# An antibody Fv against an actinomycete ATPase F subunit

The target is the F subunit of the vacuolar H+-transporting two-sector ATPase from Actinomycetes.

Target sequence: MGRVAVIGERDLVTGWSLAGALVCPAEDPEQVRRAWRDLGPEVTVVILTAAADRSLGSGRVGRPLTVVIPE

Starting Fv, numbered sequentially along each chain: VH: QVQLVQSGAEVKKPGSSVKVSCKASGYTFRYAMISWVRQAPGQGLEYLGIIGPLIDQSNYNEKFKGRVTITADKSTSTAYMELSSLRSEDTAVYYCARTNLFGSASGGTLDVWGQGTMVTVSS VL: DVVMTQSPLSLPVTLGQPASISCRSSQSVLPGSIATHLYWFQQRPGQSPRRLIYKASILDSGVPDRFSGSGSGTDFTLKISRVEAEDVGVYYCMQGFQFPQTFGQGTKLEIK

Predicted starting complex, target first:
Amino acid sequence: MGRVAVIGERDLVTGWSLAGALVCPAEDPEQVRRAWRDLGPEVTVVILTAAADRSLGSGRVGRPLTVVIPE
Amino acid sequence: QVQLVQSGAEVKKPGSSVKVSCKASGYTFRYAMISWVRQAPGQGLEYLGIIGPLIDQSNYNEKFKGRVTITADKSTSTAYMELSSLRSEDTAVYYCARTNLFGSASGGTLDVWGQGTMVTVSS
Amino acid sequence: DVVMTQSPLSLPVTLGQPASISCRSSQSVLPGSIATHLYWFQQRPGQSPRRLIYKASILDSGVPDRFSGSGSGTDFTLKISRVEAEDVGVYYCMQGFQFPQTFGQGTKLEIK
Repeated sequence: MGRVAVIGERDLVTGWSLAGALVCPAEDPEQVRRAWRDLGPEVTVVILTAAADRSLGSGRVGRPLTVVIPE
Repeated sequence: QVQLVQSGAEVKKPGSSVKVSCKASGYTFRYAMISWVRQAPGQGLEYLGIIGPLIDQSNYNEKFKGRVTITADKSTSTAYMELSSLRSEDTAVYYCARTNLFGSASGGTLDVWGQGTMVTVSS
Repeated sequence: DVVMTQSPLSLPVTLGQPASISCRSSQSVLPGSIATHLYWFQQRPGQSPRRLIYKASILDSGVPDRFSGSGSGTDFTLKISRVEAEDVGVYYCMQGFQFPQTFGQGTKLEIK
């Protein structure tokens, strides 16, 4: 029902589109924050690279669920 | 070492189904994807689809629309490919292969292959 | 689907001589992007395919340095500097950028 999005460095995340995830390449903190802000309401889970997770910090309250990939 | 071990050869009648397994070892199963590729006798390679066990999502080549199902069991580190409504042109060797997207910057698609599973469809 | 076209499809080569295999994609989605997802595989008789090269030019571990890959845009080449008997088999290029992933037709390399 909900979609999975993946945010992070392009070389680390592009392959997830092969399995149908919404891939949001982001190479620096501002790109990460823009990708996060632009997520549609259909996105229920976000996979983050470690760098993307660090860029977002703790300001993410109550939506959507996140999974951080180990480096 | 990374290894993909597939189930044994199958002989099937037209109209039936086949389910091939691919057991992975030597890496963290949920952080990589498994693709399925087939090769008819004397022919080239043809991509069937892929599963990402971490997100439990699959994607299928439209050519096989409605006939192929790819699943994974994270508890046994095993991927499965099921092909239904078999026809004689489905006779092929079916391979699983790993696409490693995390944990290694040098990985990429189809870096390790299973040994192949011959599926013969004959009337 | 991205169509990958190989030439030649049959390549008889004398032992010790060079071999060259061409691969062309029907499109490039972004400049340089297909190169980062361009792969070469070797399939020896009776065996599973083996990845030789990823990112168009990077040799996988254990691949002899007589193999090299090059190219950009839509045109890519696999070269073997001196063909050995163990190089007999079929060689495939593949793009992994756009689903479904697609292979070239294969080039059968034989010793003449």

All structures and effects on binding are computed estimates that have not been tested experimentally.

1. VH Met33→Tyr + VH Asn59→Glu is predicted to bind more weakly than the starting Fv, which remains the baseline. There, VH Met33 lies against target Trp16 and Ala19, and VH Asn59 hydrogen-bonds to the backbone of target Leu18. The variant cannot be placed reliably, so its contacts are unknown. Tyrosine may be too bulky, and glutamate lacks the amide's hydrogen-bond donor, but either swap could be responsible.

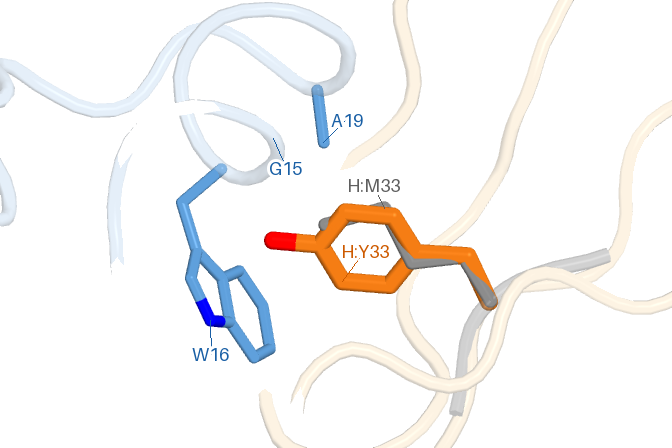
VH Met33→Tyr overlaid on the baseline pose, with the old side chain gray, the new one orange, and target Gly15, Trp16 and Ala19 blue. Dashes in these pictures mark polar contacts in a single prediction; only those that persist from model to model count as bonds in the text.

2. With VH Met33→Thr + VH Asn59→Met + VL His37→Asn, predicted affinity falls. Again no dependable pose emerges. Threonine has less reach toward target Trp16, a methionine side chain cannot reproduce the hydrogen bond to target Leu18, and the contact of VL His37 with target Thr14 is also at risk. These possible costs cannot be separated.

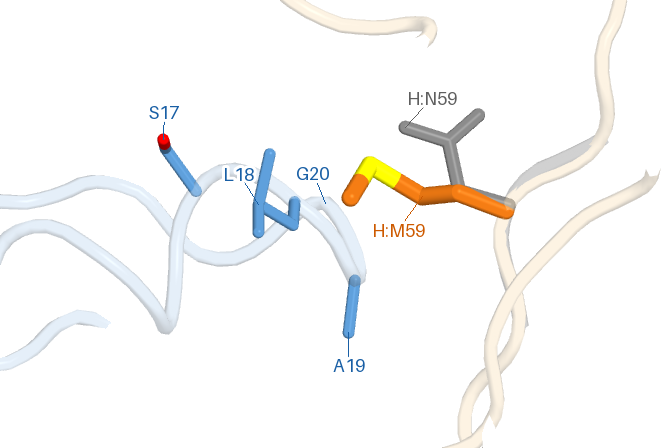
VH Asn59→Met overlaid on the baseline pose beside target Ser17, Leu18, Ala19 and Gly20.

3. VH Leu101→Val + VH Phe102→Gly + VL Ser33→Asn is predicted to bind more tightly and becomes the baseline. Valine keeps leucine's contacts with target Gly15 and Trp16. Glycine gives up the ring's packing against target Trp16 and Ile69 and only brushes Leu12, while VL Asn33 grazes target Arg10. VH Met33 shifts from target Ala19 to Gly15. The contacts do not readily explain the gain, though a less crowded CDR-H3 may fit better.

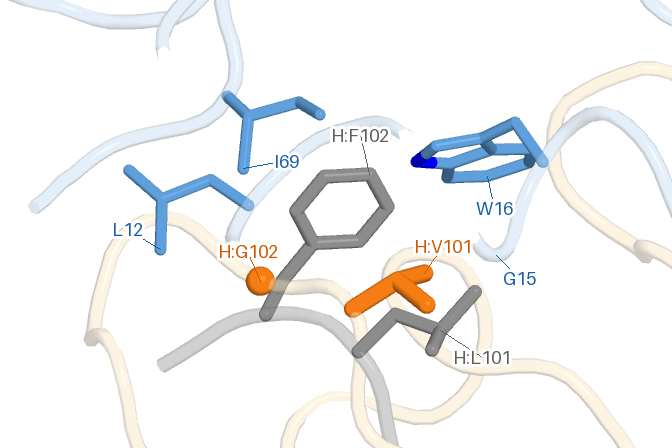
VH Leu101→Val + VH Phe102→Gly with target Leu12, Gly15, Trp16 and Ile69.

4. For VH Ile50→Phe + VH Gln57→Leu + VH Ala105→Tyr, predicted affinity is much lower. In the baseline, VH Ile50 rests on target Leu18, VH Gln57 makes only glancing contacts, and VH Ala105 has no stable partner. The variant's pose is uncertain. One of the new aromatic rings may crowd the interface, but this design cannot single out a swap.

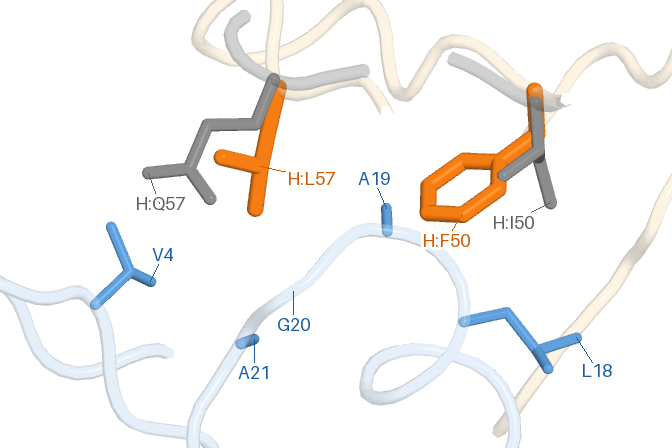
VH Ile50→Phe + VH Gln57→Leu overlaid on the baseline pose near target Val4, Leu18, Ala19 and Ala21.

5. When VH Gln57→Leu is made alone, predicted affinity rises, and the swap is carried forward. Glutamine only skims target Val4, Ala19, Gly20 and Ala21, whereas leucine settles against Val4, Ala19 and Ala21. A hydrocarbon side chain appears to suit this nonpolar patch better than an amide, even though VH Ile55 loses contact with target Trp16. Suspicion in design 4 therefore moves to the aromatic swaps.

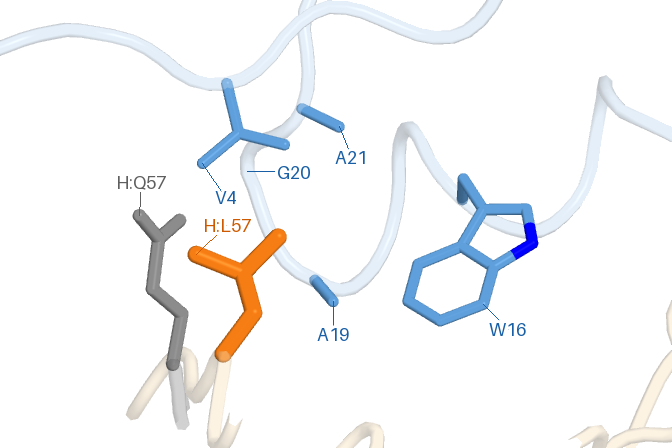
VH Gln57→Leu with target Val4, Trp16, Ala19, Gly20 and Ala21.

6. VH Ser58→Thr + VH Ser104→Arg + VL Phe97→Ile leaves predicted affinity about the same, and the baseline stands. Before and after, VH position 58 only grazes target Ala19, as VL position 97 does target Leu18. Arginine reaches target Leu12 where serine had no steady partner, but the added contact brings no net benefit in this combination.

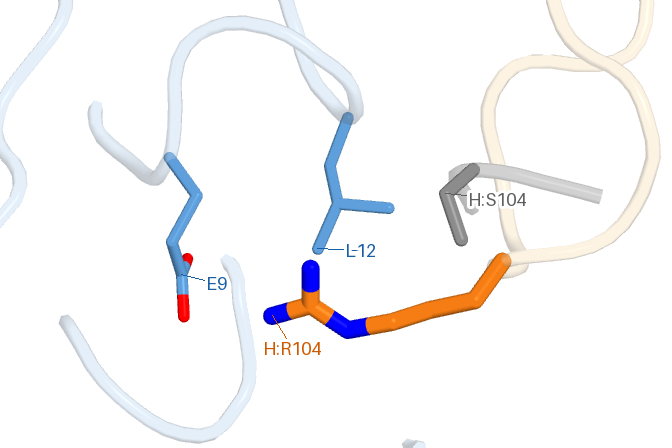
VH Ser104→Arg near target Glu9 and Leu12, with the baseline overlaid on the new pose.

7. After VH Gly103→Thr, predicted affinity is essentially unchanged, so glycine stays. Threonine keeps a faint contact with target Leu12 and adds equally faint ones with Ile69 and Pro70. Such light touches probably bury too little surface to matter.

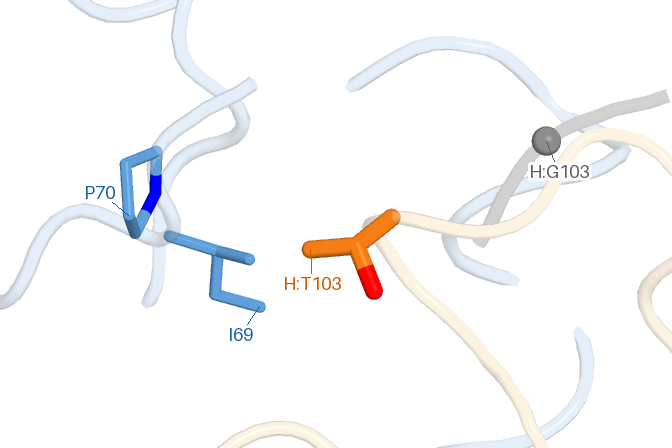
VH Gly103→Thr near target Ile69 and Pro70, with the baseline overlaid on the new pose.

8. VH Gly52→Ala + VH Ser58→Thr + VH Gly107→Tyr gives higher predicted affinity, and all three swaps join the baseline. Alanine's methyl group turns a marginal contact with target Trp16 into close packing. Tyrosine lies against target Asp11, which glycine did not engage. VH Thr58 still only brushes target Ala19 and was also part of the neutral design 6, so the other two swaps are the likelier contributors.

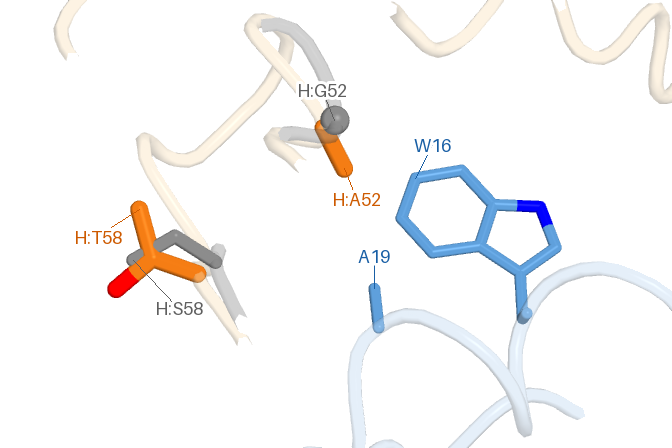
VH Gly52→Ala + VH Ser58→Thr with target Trp16 and Ala19.

9. With VL Pro31→Asp + VL Ile58→Asn, the Fv is predicted to bind more tightly, and both swaps are kept. Proline had no stable contact, but aspartate forms a salt bridge with target Arg10 and both hydrogen-bonds to and rests against Thr14. VL position 58 stays off the interface. Elsewhere, VH Gly102 gains a backbone-to-backbone hydrogen bond with target Leu12, VH Ala105 meets that same leucine, and VH Ile55 regains target Trp16, while VL Lys55 loses its salt bridge to target Asp11. The new charge pair is a plausible source of the gain, although it is not tested alone.

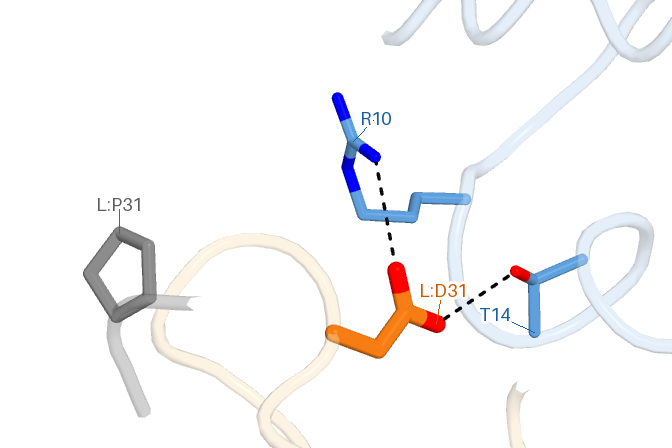
VL Pro31→Asp near target Arg10 and Thr14, with the preceding baseline overlaid on the new pose.

10. VH Leu54→Tyr + VH Ile55→Tyr + VH Asn59→Val is predicted to bind far more weakly. In the baseline, VH Leu54 and Ile55 together cover target Val4, Trp16, Ile47 and Val67. No trustworthy pose is found for the variant. Two large phenolic rings may fit this hydrophobic surface poorly, and valine's side chain cannot hydrogen-bond to the backbone of target Leu18.

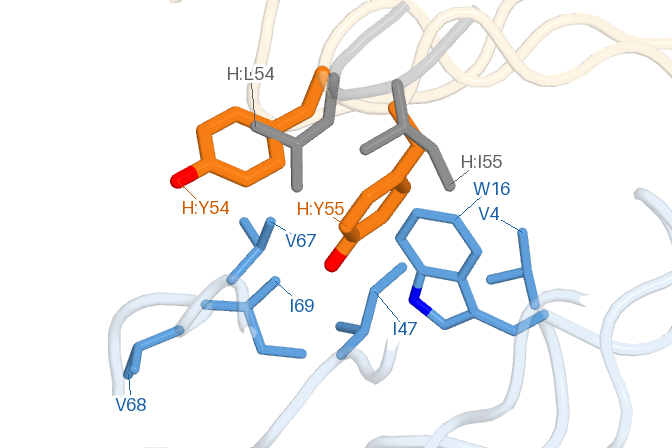
VH Leu54→Tyr + VH Ile55→Tyr overlaid on the baseline pose near target Val4, Trp16, Ile47 and Val67.

11. With VH Asn59→Leu alone, predicted affinity falls steeply. Leucine still touches target Ala19 but loses the hydrogen bond to the Leu18 backbone. VH Ile55 and Leu57 also part from target Trp16, and VL Phe99 from target Leu18. Because the two side chains are similar in size, the result suggests that asparagine's polar amide holds the surrounding packing in register. Its removal may also have contributed in designs 1, 2 and 10.

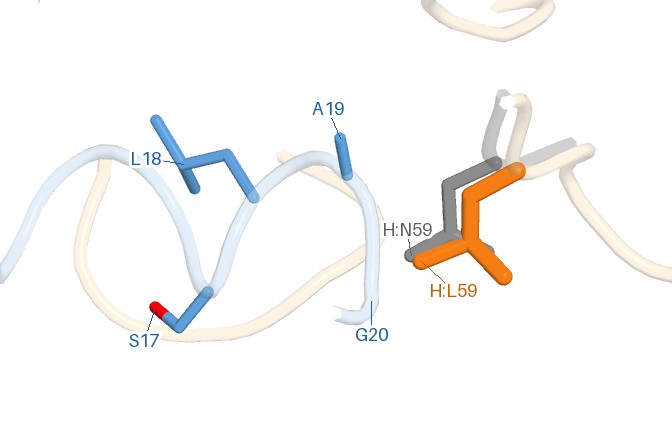
VH Asn59→Leu with target Ser17, Leu18, Ala19 and Gly20.

12. VH Thr58→Ser + VL Gly32→Ala + VL His37→Gly has much lower predicted affinity. Serine grazes target Ala19 as threonine did, alanine gains a backbone hydrogen bond with target Arg10, and histidine's light touch on target Thr14 disappears. VH Tyr107 and VL Lys55 pick up target Asp11, but VH Leu57 loses its baseline contact with target Trp16, and VH Gly102 and Ala105 release target Leu12. The direct changes seem too small to explain the drop, so altered loop shape may be involved.

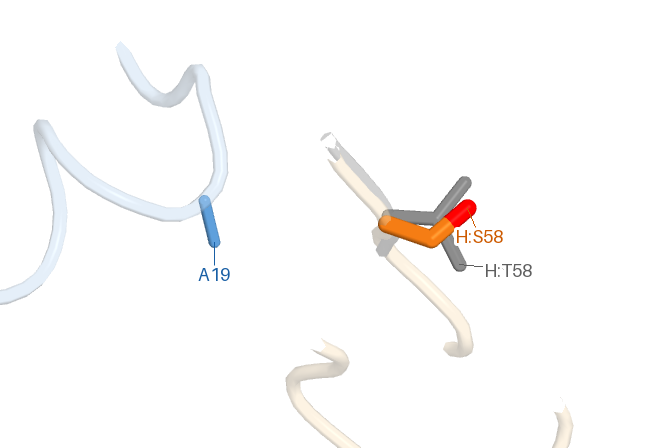
VH Thr58→Ser with target Ala19.

13. The design VH Ile55→Thr + VH Val101→Asp + VL Phe99→Val is predicted to bind more weakly. Threonine retains target Val4 and Ile47 but not Trp16, aspartate abandons valine's contacts with target Gly15 and Trp16, and VL Val99 still meets target Leu18. Among other shifts, VH Gly102 loses its hydrogen bond and VH Leu54 gains target Ile47. Putting polar groups where hydrocarbon covered the tryptophan is a likely cost.

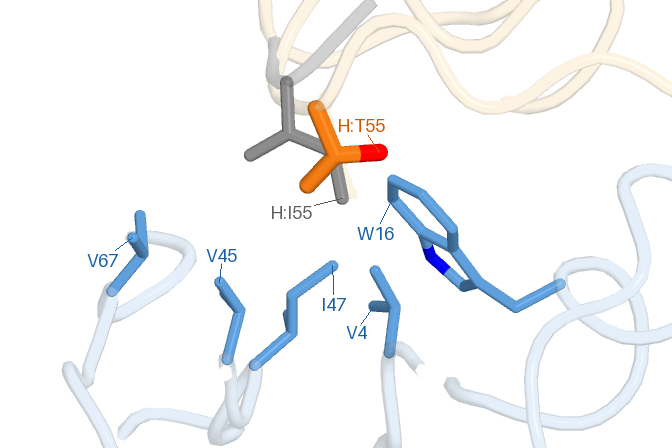
VH Ile55→Thr with target Val4, Trp16, Val45, Ile47 and Val67.

14. For VH Ile50→Met + VH Leu57→Glu, predicted affinity falls sharply. Methionine preserves isoleucine's contacts with target Leu18 and Ala19. Leucine had covered target Val4, Trp16, Ala19 and Ala21, whereas glutamate scarcely reaches Ala19, and VH Met33 and Asn59 also stop packing there. A charge facing this nonpolar patch is the more probable cause, in keeping with design 5.

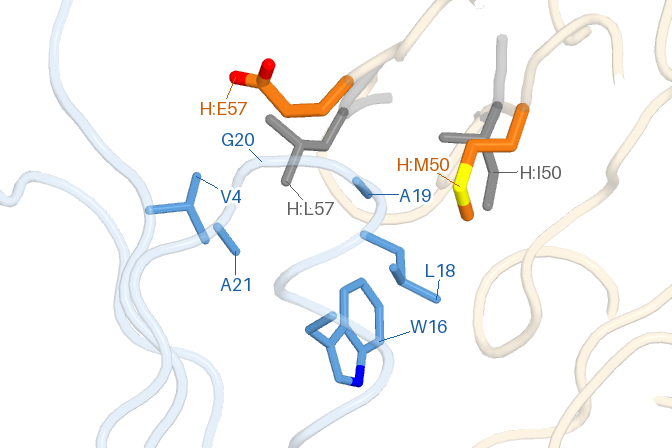
VH Ile50→Met + VH Leu57→Glu with target Val4, Trp16, Leu18, Ala19 and Ala21.

15. VH Val101→Trp + VL Gln101→Phe is predicted to bind much more weakly. Tryptophan leaves valine's place against target Gly15 and Trp16 and merely brushes Leu12. Phenylalanine contacts target Leu18 as glutamine did. VH Ile55 and Leu57 lose target Trp16, and VH Met33 loses target Ala19, suggesting that bulk at one or both sites disturbs the wider fit.

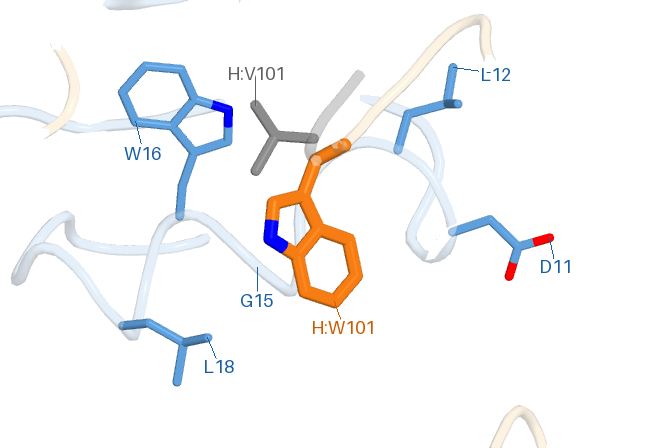
VH Val101→Trp with target Leu12, Gly15, Trp16 and Leu18.

16. With VH Ile50→Leu + VH Leu57→Tyr + VL Ile34→Asp, predicted affinity is far lower. VH Leu50 keeps target Ala19 but loses Leu18. Tyrosine keeps target Val4 and Ala19 and hydrogen-bonds to the Ala19 backbone, yet gives up Trp16 and Ala21. Aspartate forms no salt bridge with target Arg10, which isoleucine had grazed. Although VH Thr109 and VL Asn33 gain contacts, VH Asn59 loses its hydrogen bond, which may be costly given design 11.

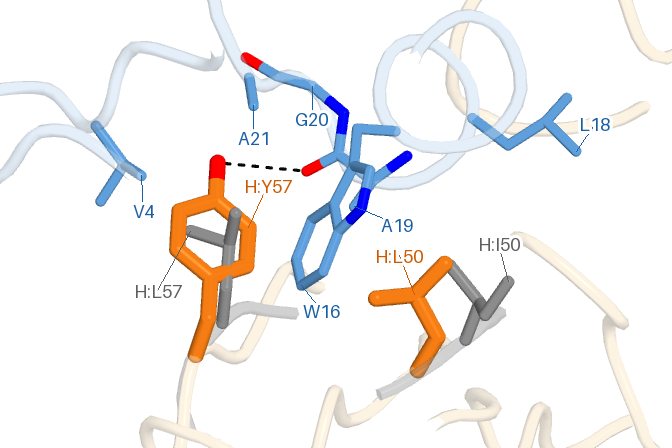
VH Ile50→Leu + VH Leu57→Tyr with target Val4, Trp16, Leu18, Ala19 and Ala21.

Design 9 is the best overall, with much higher predicted affinity than the starting Fv and a confidently modeled interface. It carries Gly52→Ala + Gln57→Leu + Ser58→Thr + Leu101→Val + Phe102→Gly + Gly107→Tyr in VH, and Pro31→Asp + Ser33→Asn + Ile58→Asn in VL.

Final Fv: VH: QVQLVQSGAEVKKPGSSVKVSCKASGYTFRYAMISWVRQAPGQGLEYLGIIAPLIDLTNYNEKFKGRVTITADKSTSTAYMELSSLRSEDTAVYYCARTNVGGSASYGTLDVWGQGTMVTVSS VL: DVVMTQSPLSLPVTLGQPASISCRSSQSVLDGNIATHLYWFQQRPGQSPRRLIYKASNLDSGVPDRFSGSGSGTDFTLKISRVEAEDVGVYYCMQGFQFPQTFGQGTKLEIK

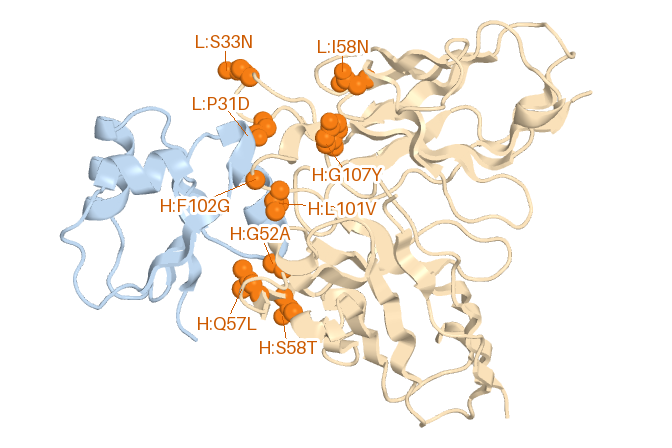
The final complex, with the target pale blue, the Fv pale orange, and side chains that differ from the start as orange spheres.

The predictions favor a compact, nonpolar cradle around target Trp16, formed by VH Met33, Ala52, Leu54, Ile55, Leu57 and Val101 and extending to target Val4, Ala19, Ala21, Ile47 and Val67. Within it, leucine at VH 57 has the most direct support. Beside it, VH Ile50, VL Phe99 and VL Gln101 surround target Leu18, while VH Tyr31 rests on target Pro70.

They also favor a few well-placed polar groups. The clearest is asparagine at VH 59, bonded to the backbone of target Leu18. Aspartate at VL 31 complements target Arg10 and Thr14, and the small VH Gly102 and Ala105 bring CDR-H3 against target Leu12, though the evidence for these comes from combined swaps.

The models argue against replacing VH Asn59. With less certainty about individual swaps, they disfavor acidic residues at VH 57 or 101, aromatic rings at VH 33, 50, 54, 55, 57 or 101, and removal of VL His37. An added peripheral contact is not expected to make up for lost packing on target Trp16 or a lost hydrogen bond to target Leu18.